Engineer: How does an antibody grip a site where acidic loops lie beside helices bearing both polar and hydrophobic side chains? Buried charges need partners, while nonpolar patches need a close fit. The target is the PRD domain of the GlcA/glcB genes antiterminator from Staphylococcus carnosus.

Target sequence: EVRLTNEIINKSILIMEHDLKYKIDTNSIQYQRFIRHIQFLIRRLQKGEIIQVNDEFGNMLKAHYPLCYNIAVKIIKMMQQHLDVEVYEAELIYLTLHINHFTQQNEKN

Starting antibody Fv: VH: QVQLVQSGAEVKKPGASVKVSCKASGYDDFVSFMHWVRQAPGQGLEWMGRINLLSGRAKYAPRLQDRVTMTRDTSTSTVYMELSSLRSEDTAVYYCARADPLYSRDLLVWGQGTTVTVSS VL: DVVMTQSPLSLPVTLGQPASISCKSSQSFPQNNSRNFLNWFQQRPGQSPRRLIYKVSERDSGVPDRFSGSGSGTDFTLKISRVEAEDVGVYYCMQNLQRPRTFGQGTRLEIK

Predicted structure:
């Protein structure tokens, strides 16, 4: 479980680095905050917990941040493969939000 | 476009087993879930379970889990559903259906159905 | 298991007239519809089921705009604004809020 979670995190970072076209500083506080969100997401998927997101908010994120959305899609598909769980659109929207926050904070630095 | 083609009709006696195949063609990636749903004559739809196409792990409806087994063969893009200890109540059309819930596509692509008749 | 109850079970309709199908669940659905767990399927005679509506109200590609879905909580409705001959078949609601996925009993739509 811990090994699987770490594997998913590492693959998520590789996907992000590839699509964002830069190396992520794994010592940064932005990285630590992002990884915490990934860990919470994985825990929800394994427990079968359901989150709520606003449809209008989700549509806005997809329309305005297509790069972050596409990265989130790739990560969610990888999670489906490794965790043996179905992943619903609310988690995709959640992850898109946090990728967007990560990229915005990284650009300021 | 993915199409799902199922094996042909089967006639079985009570107590036997049946194994229905479902082959994906018109290639798409094989990274989603395959579901099985059955429909007894004149009746509604009953979800039986689903298999993860990459891991081979399956989850079954509690009512059937003692008798159903789902497997896959990635080399042929084929999924199998085996139902054992058949009863007359298992007479039904068995459908495979592909789900990719990532985009809310649950049960969007269906096979043509396989008629299984269980008779004494 | 979540029980989905449809009404009516048989629905004879005159061509060009509206039709309405009710689906009630034994458990309440979350108010936020972004993870909607309510889908509608059409099964024409001799064919496999076809999904029409997901997320309570979202039409799938190729589904005519005369089909619409609505509802929340425990009460959901599929409407056909003007029934056409090709609409003959059985309509099912389905929940995927909890495992196992469960379908309503079906509503058979027929032309009078």
């Amino acid at each position: 479980e811990v090994r699987l979670t770490n594997e998913i995190i590492n693959k998520s970072i590789l996907i992000m680095e590839h699509d964002l076209k830069y190396k992520i500083d794994t010592n940064s506080i932005q990285y630590q905050r992002f990884i915490r969100h990934i860990q919470f997401l994985i825990r929800r998927l394994q427990k079968g917990e359901i989150i709520q997101v606003n449809d209008e908010f989700g549509n806005m994120l997809k329309a305005h941040y297509p790069l972050c959305y596409n990265i989130a899609v790739k990560i969610i598909k990888m999670m489906q493969q490794h965790l043996d769980v179905e992943v619903y659109e609310a988690e995709l929207i959640y992850l898109t939000l946090h990728i967007n926050h990560f990229t915005q904070q990284n650009e300021k630095n | 476009q993915v199409q799902l083609v199922q094996s042909g009709a089967e006639v079985k006696k009570p107590g036997a087993s049946v194994k229905v195949s479902c082959k994906a063609s018109g290639y798409d990636d094989f990274v989603s879930f395959m579901h099985w749903v059955r429909q007894a004559p004149g009746q509604g739809l009953e979800w039986m379970g689903r298999i993860n196409l990459l891991s081979g792990r399956a989850k079954y409806a509690p009512r059937l889990q003692d008798r159903v087994t789902m497997t896959r063969d990635t080399s042929t893009s084929t999924v199998y559903m085996e139902l054992s200890s058949l009863r007359s109540e298992d007479t039904a059309v068995y459908y495979c259906a592909r789900a990719d819930p990532l985009y809310s596509r649950d049960l969007l692509v269906w096979g043509q159905g396989t008629t299984v008749t269980v008779s004494s | 298991d979540v029980v989905m109850t449809q009404s009516p079970l048989s629905l004879p309709v005159t061509l060009g007239q509206p039709a309405s199908i009710s689906c009630k669940s034994s458990q309440s659905f979350p108010q936020n519809n972004s993870r909607n767990f309510l889908n509608w399927f059409q099964q024409r005679p001799g064919q496999s089921p076809r999904r029409l509506i997901y997320k309570v109200s979202e039409r799938d590609s190729g589904v005519p705009d005369r089909f619409s879905g609505s509802g929340s909580g425990t009460d959901f409705t599929l409407k056909i604004s003007r029934v056409e001959a090709e609409d003959v078949g059985v309509y099912y609601c389905m929940q995927n809020l909890q495992r196992p996925r469960t379908f309503g009993q079906g509503t058979r739509l027929e032309i009078k």

Analyst: Every structure and binding outcome here is predicted, not measured. Numbering is sequential along each chain. Binder residues carry VH or VL, and all others are the target's.

Initially, VH R50 and VH R57 form salt bridges with target D84, VL R101 with E86, and VL K55 with E89. VH F33 rests against V85 and E86, and VH L102 against L92.

Engineer: How does VH F33->Y + VH L102->I + VL N32->P + VL L97->V alter recognition?

Analyst: Predicted recognition worsens. The changes add a hydroxyl to the ring beside V85 and E86 and alter the branching against L92. No reliable pose emerges, and no single change can be blamed.

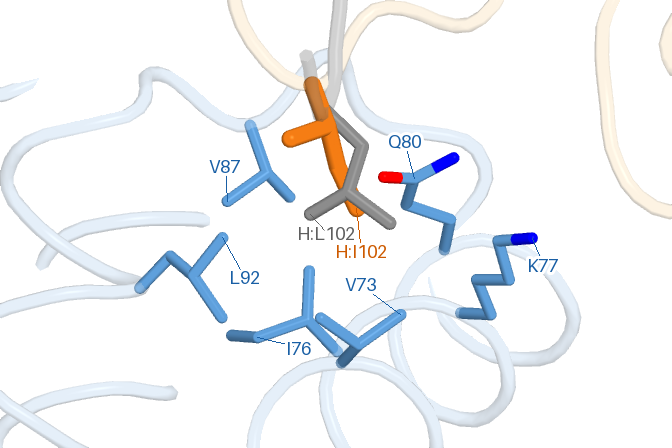
VH L102->I is shown with target V73, I76 and L92, with the old side chain gray, the new one orange and target residues blue. The close-ups each come from a single predicted structure, whose polar contacts are dashed; the text goes by what most predictions agree on, which may be fewer bonds.

Engineer: Does VL N32->I make a stronger partner?

Analyst: No, an equivalent one is predicted. Asparagine grazes Q52, whereas isoleucine lies against Q52 and V53. The pose shifts and VL F37 leaves I50, possibly offsetting that packing.

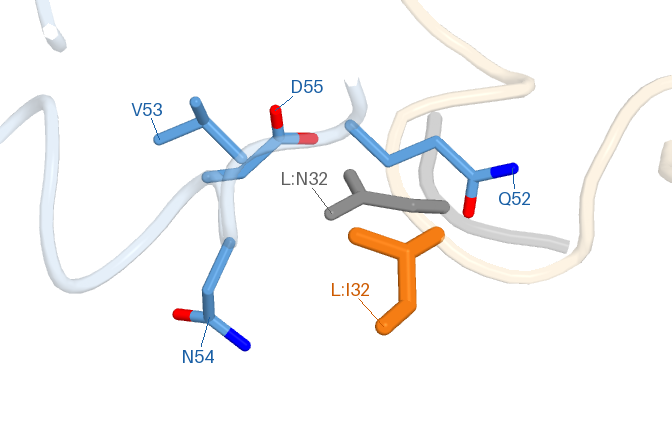
VL N32->I is shown with target Q52 and V53.

Engineer: Is VH N52->Y + VH D100->H + VH S104->R + VL N32->V harmful or helpful?

Analyst: Harmful, by prediction. Replacing VH N52 removes an amide that hydrogen-bonds to D84. That may matter, but the new pose is too uncertain to explain the result.

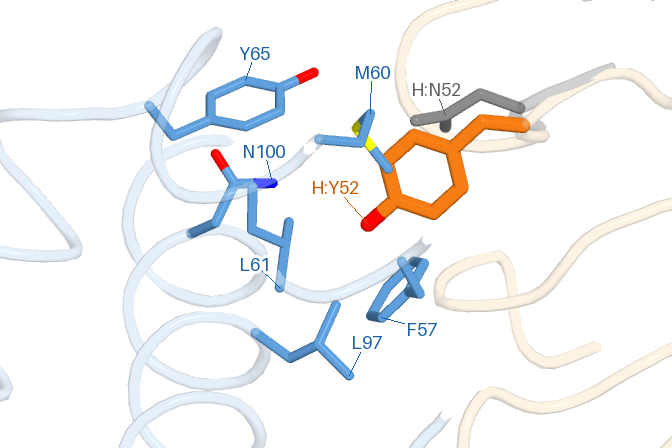
VH N52->Y is shown with target F57, M60 and L61, the old binder overlaid on the new pose.

Engineer: Is VH L102->W + VL K55->R a gain, a loss or neutral?

Analyst: A predicted loss. Tryptophan may crowd L92, or arginine may suit the E89 salt bridge less well than lysine. Without a dependable pose, both are guesses.

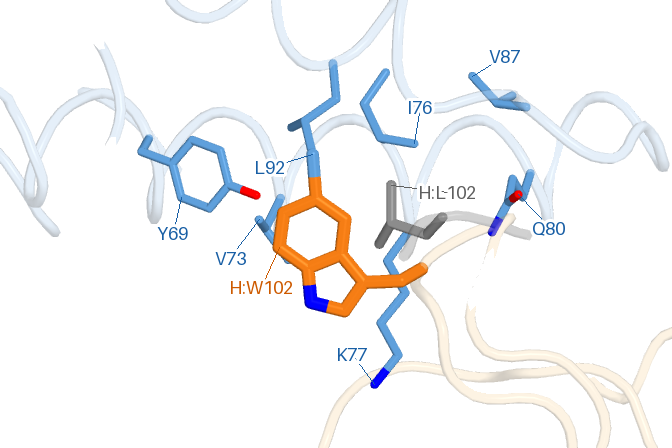
VH L102->W is shown with target Y69, V73 and L92.

Engineer: What happens to recognition with VH F33->N + VH N52->Y + VH L102->Y + VL N32->H?

Analyst: It is predicted to worsen greatly. Side chains meeting D84, V85, E86 and L92 are replaced together, and no trustworthy pose remains. The starting design is still the current lead.

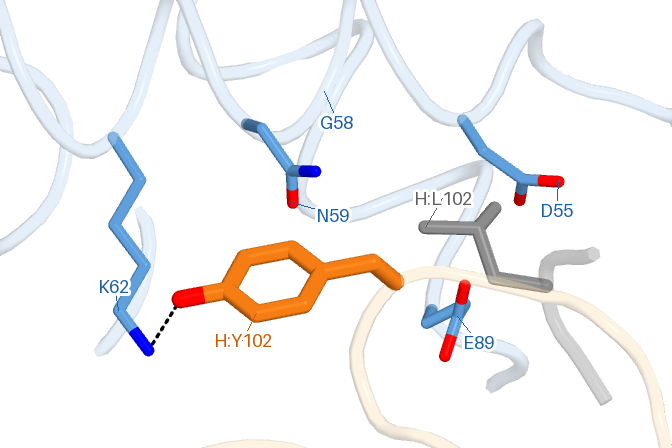
VH L102->Y is shown with target D55, K62 and E89, the old binder overlaid on the new pose.

Engineer: Does VH P101->I + VH S104->Y give the target a stronger partner?

Analyst: Yes, a stronger one is predicted, and it becomes the current lead. Both old residues only skim the target. VH I101 now packs against V73 and K77 and makes a backbone hydrogen bond to Q80, while VH Y104 meets E89. Replacing proline frees a backbone NH, and isoleucine plausibly suits the helix's nonpolar surface. However, the pose shifts, and neither change is isolated.

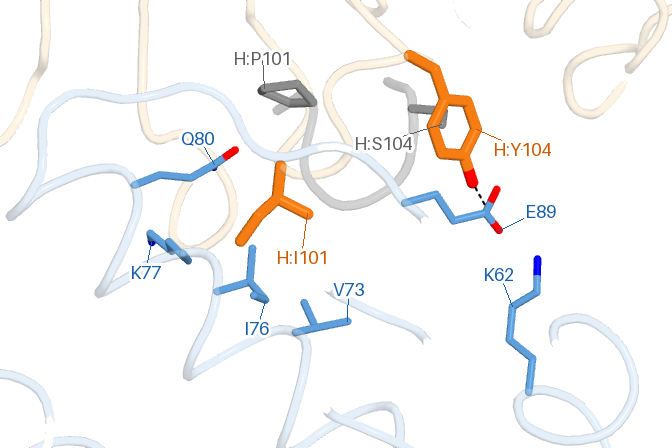
VH P101->I + VH S104->Y is shown with target V73, K77, Q80 and E89, the old binder overlaid on the new pose.

Engineer: Does VH L102->V help or harm?

Analyst: Neither, by prediction, so it is not kept. Valine still reaches L92, suggesting that a shorter aliphatic side chain suffices.

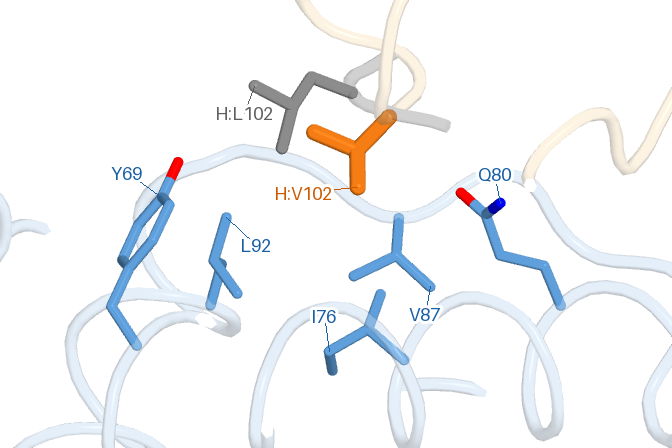
VH L102->V is shown with target I76, V87 and L92.

Engineer: Label VL S34->A as gain, loss or neutral.

Analyst: Neutral in the prediction. Neither residue makes lasting contact with the target, so the hydroxyl seems dispensable.

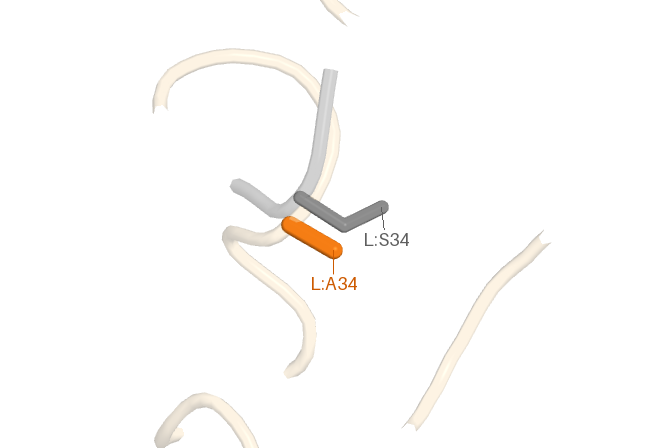
VL S34->A is shown with no target residue near enough to draw.

Engineer: How does VH L54->G + VH L102->V + VH Y103->F + VL R101->Y affect recognition?

Analyst: Computed recognition worsens sharply. In the current lead, VH L54 touches Q81 and H82, VH Y103 lies along E86 to Y88, and VL R101 pairs with E86. Losing that charge pair is a plausible cause, but the changes come together and yield no credible pose.

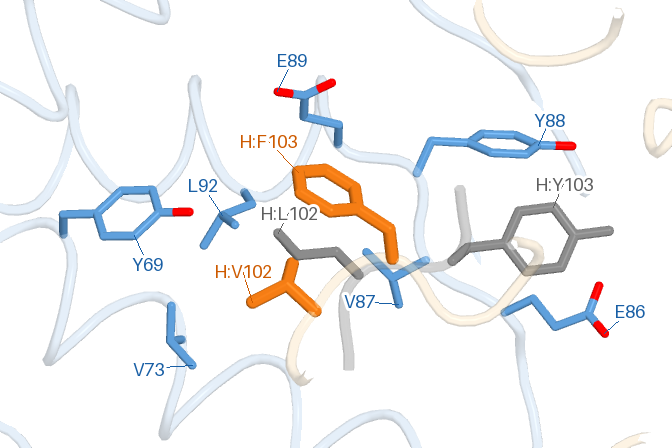
VH Y103->F + VH L102->V is shown with target E86, V87, Y88 and L92.

Engineer: Is the antibody a stronger partner with VH H35->Y?

Analyst: No, a weaker one is predicted. Tyrosine hydrogen-bonds to E86, which histidine hardly reaches, but VH Y103 loses its packing against V87 and Y88. Accommodating the larger ring may cost more than the bond returns.

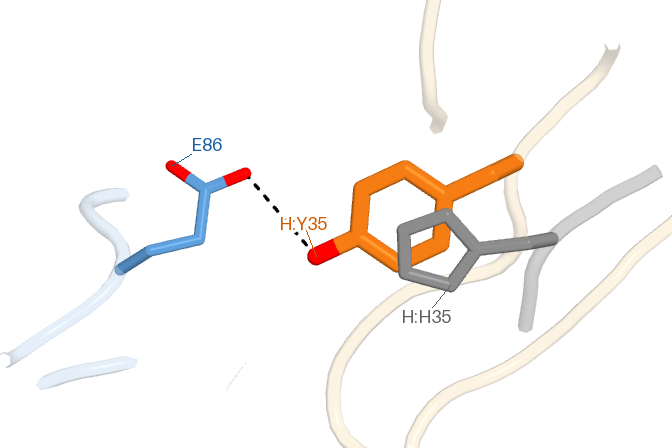
VH H35->Y is shown with target E86.

Engineer: Is VH L54->H + VH Y104->K + VL N32->L + VL N33->W harmful or helpful?

Analyst: Neither, as modelled. In a shifted pose, VH H54 hydrogen-bonds to Q81, and VL W33 engages Q52 as VL L32 lets go. VH K104 only brushes E89, despite its charge. The gains and losses appear to cancel.

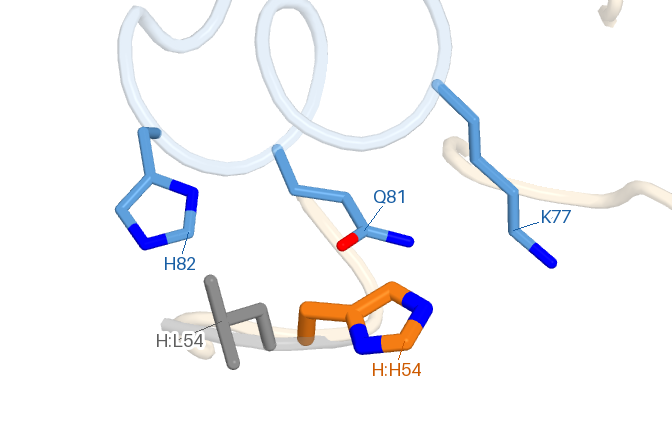
VH L54->H is shown with target K77, Q81 and H82.

Engineer: Does VH S32->G count as gain, loss or neutral?

Analyst: Predicted neutral. Serine's hydrogen bond to Q80 gives way to a backbone bond to Q81. Elsewhere, VH F33 leaves V85 and E86 while VH K59 pairs with D84, perhaps an even trade.

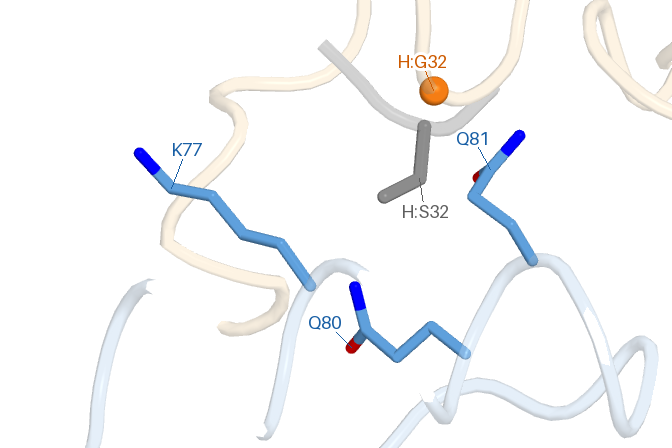
VH S32->G is shown with target K77, Q80 and Q81.

Engineer: How does recognition respond to VH L54->N + VH I101->Y + VL N32->L + VL N33->L?

Analyst: It worsens in the prediction. VH Y101 meets I76 and L92 in place of isoleucine's V73, K77 and Q80. The pose shifts, and VH S32 and VH F33 also lose contacts with Q80, although both new leucines find packing around Q52. The tyrosine may disturb the fit along the helix, but its effect is not isolated.

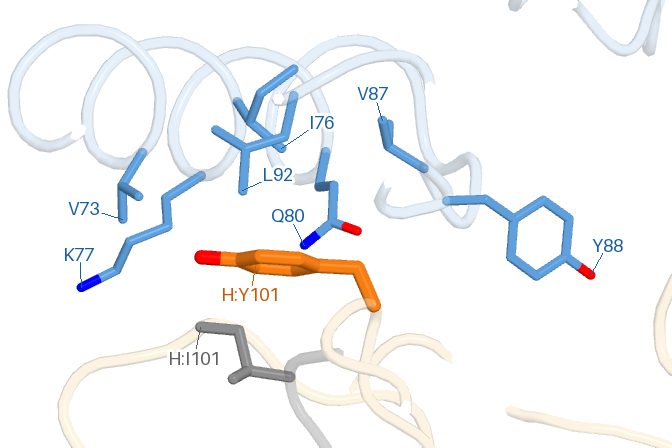
VH I101->Y is shown with target V73, I76, K77 and L92, the old binder overlaid on the new pose.

Engineer: Does VH L54->G + VH L102->V + VH Y103->F + VL N32->G make a stronger partner?

Analyst: Yes, a slightly stronger one is predicted, and it becomes the current lead. VL G32 makes a backbone hydrogen bond to Q52, where asparagine only packs. VH G54 and VH V102 give up packing, and VH F103 moves to Y69 and E89, so the contacts do not clearly explain the gain. The same VH changes fare far worse alongside VL R101->Y, which suggests that keeping the arginine matters, though VL G32 may also contribute.

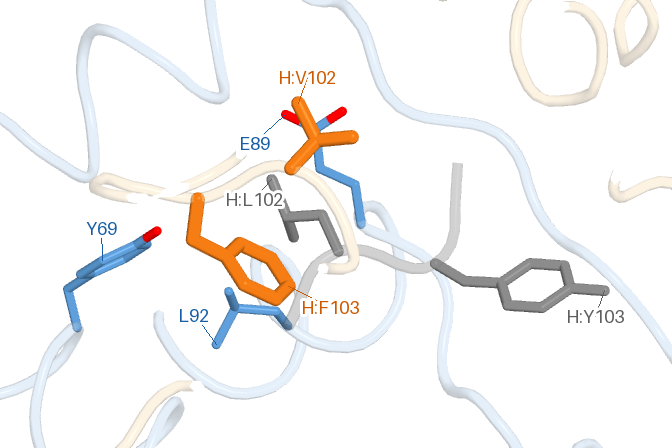
VH Y103->F + VH L102->V is shown with target Y69, E89 and L92, the old binder overlaid on the new pose.

Engineer: Is VH V31->S harmful or helpful?

Analyst: Neither, by prediction. Valine skims K77 and Q81, and serine skims Q80, consistent with a tolerant position at the rim.

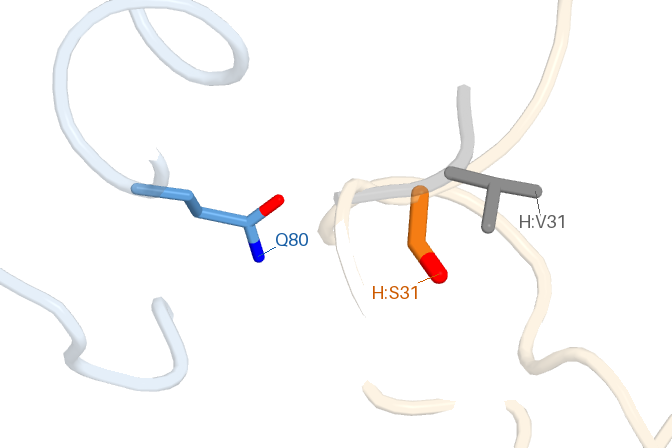
VH V31->S is shown with target Q80.

Engineer: Label VH Y104->S as gain, loss or neutral.

Analyst: A predicted gain, making this the current lead. The tyrosine by now only grazes Y69, and the restored serine lightly touches Y88 and E89. Direct contacts explain little, though removing an underused ring may let the loop settle. This hints that VH I101 is the useful half of the earlier pair, but the surrounding residues now differ.

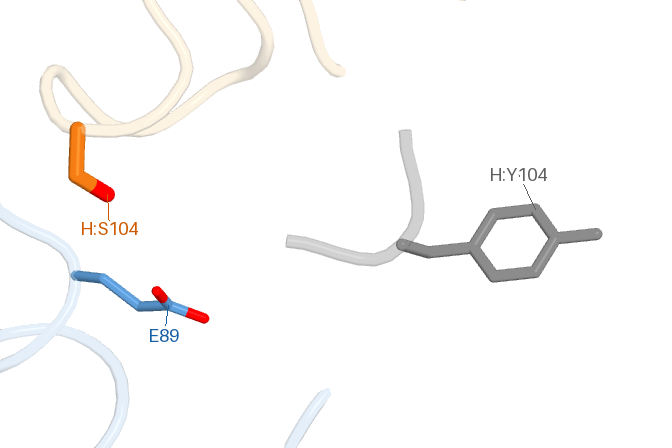
VH Y104->S is shown with target E89, the old binder overlaid on the new pose.

Engineer: How does VH R57->Y + VH V102->R alter recognition?

Analyst: Predicted recognition is essentially unchanged. VH Y57 rests on D84 as arginine does, while VH R102 loses valine's packing against E89 and L92. The pose shifts and the salt bridge from VL K55 to E89 breaks, but VH I101 reaches L92 and VH F103 makes a backbone hydrogen bond to E89, possibly compensating.

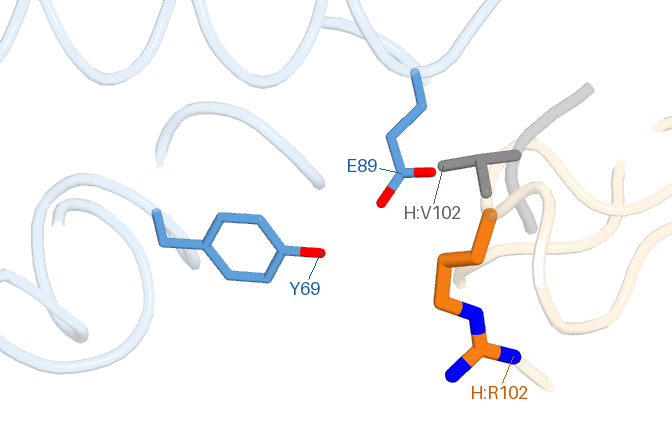
VH V102->R is shown with target Y69 and E89, the old binder overlaid on the new pose.

Engineer: Does VH G54->K + VH R57->W give the target a stronger partner?

Analyst: No, a comparable one is expected. Lysine restores packing against Q81 and H82, while tryptophan scarcely meets D84 and VH R50 loses its bond to that residue's backbone. These effects may balance.

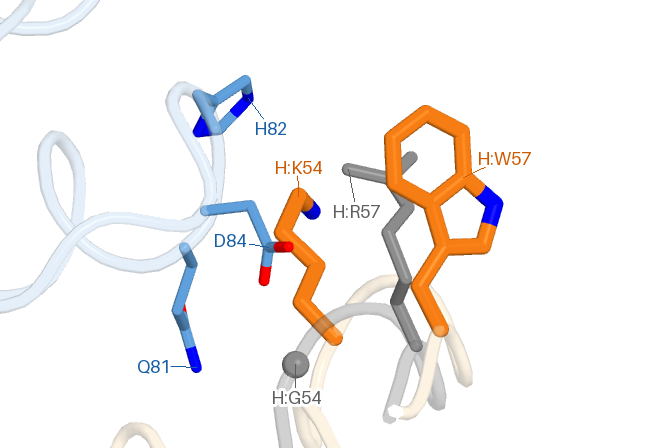
VH G54->K + VH R57->W is shown with target Q81, H82 and D84.

Engineer: Is VH V31->S + VL R101->Y harmful or helpful?

Analyst: Harmful, by prediction. VH S31 stays marginal, while VL Y101 replaces the E86 salt bridge with a hydrogen bond and the pose shifts. Since VH V31->S alone is neutral on the previous lead, the lost positive charge is the likelier cause.

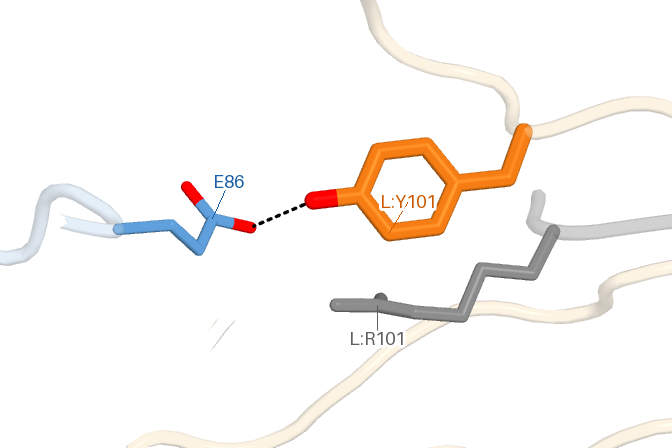
VL R101->Y is shown with target E86.

Engineer: Which design is best overall?

Analyst: The one carrying VH L54->G + VH P101->I + VH L102->V + VH Y103->F + VL N32->G, with VH S104 restored. It is predicted to bind far better than the start, with moderate confidence in its interface.

Final sequence: VH: QVQLVQSGAEVKKPGASVKVSCKASGYDDFVSFMHWVRQAPGQGLEWMGRINLGSGRAKYAPRLQDRVTMTRDTSTSTVYMELSSLRSEDTAVYYCARADIVFSRDLLVWGQGTTVTVSS VL: DVVMTQSPLSLPVTLGQPASISCKSSQSFPQGNSRNFLNWFQQRPGQSPRRLIYKVSERDSGVPDRFSGSGSGTDFTLKISRVEAEDVGVYYCMQNLQRPRTFGQGTRLEIK

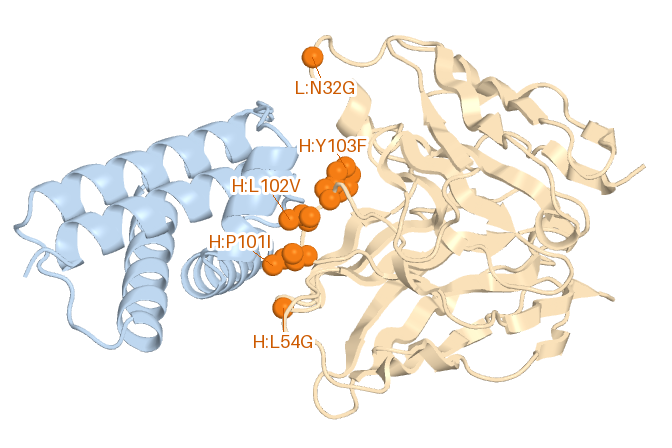
The final complex shows the target in pale blue, the binder in pale orange and side chains that differ from the start as orange spheres.

Engineer: What does this target want from a binder?

Analyst: The predictions favor positive partners for its acidic residues: VH R50 and VH K59 at D84, VH R105 and VL K55 at E89, VL R35 and VL K55 at D55, and, with the clearest support, VL R101 at E86.

They also favor aliphatic packing from VH I101 against V73 and K77, with polar VH S32 and VH N52 bonding around Q80, Q81 and D84. Aromatic VH F33 and VH F103 cover the loop from V85 to Y88, the latter pairing its backbone with that of V87. At VH 104, small serine is preferred to tyrosine in the final setting. VH 31, VH 54, VH 57 and VL 34 appear tolerant, and valine suffices at VH 102.

The predictions argue against removing the charge at VL 101 and against tyrosine at VH 35. Less certainly, because those changes come in groups, they disfavor large aromatics at VH 52, VH 101 and VH 102. A new contact seems worth having only if it outweighs what it displaces elsewhere.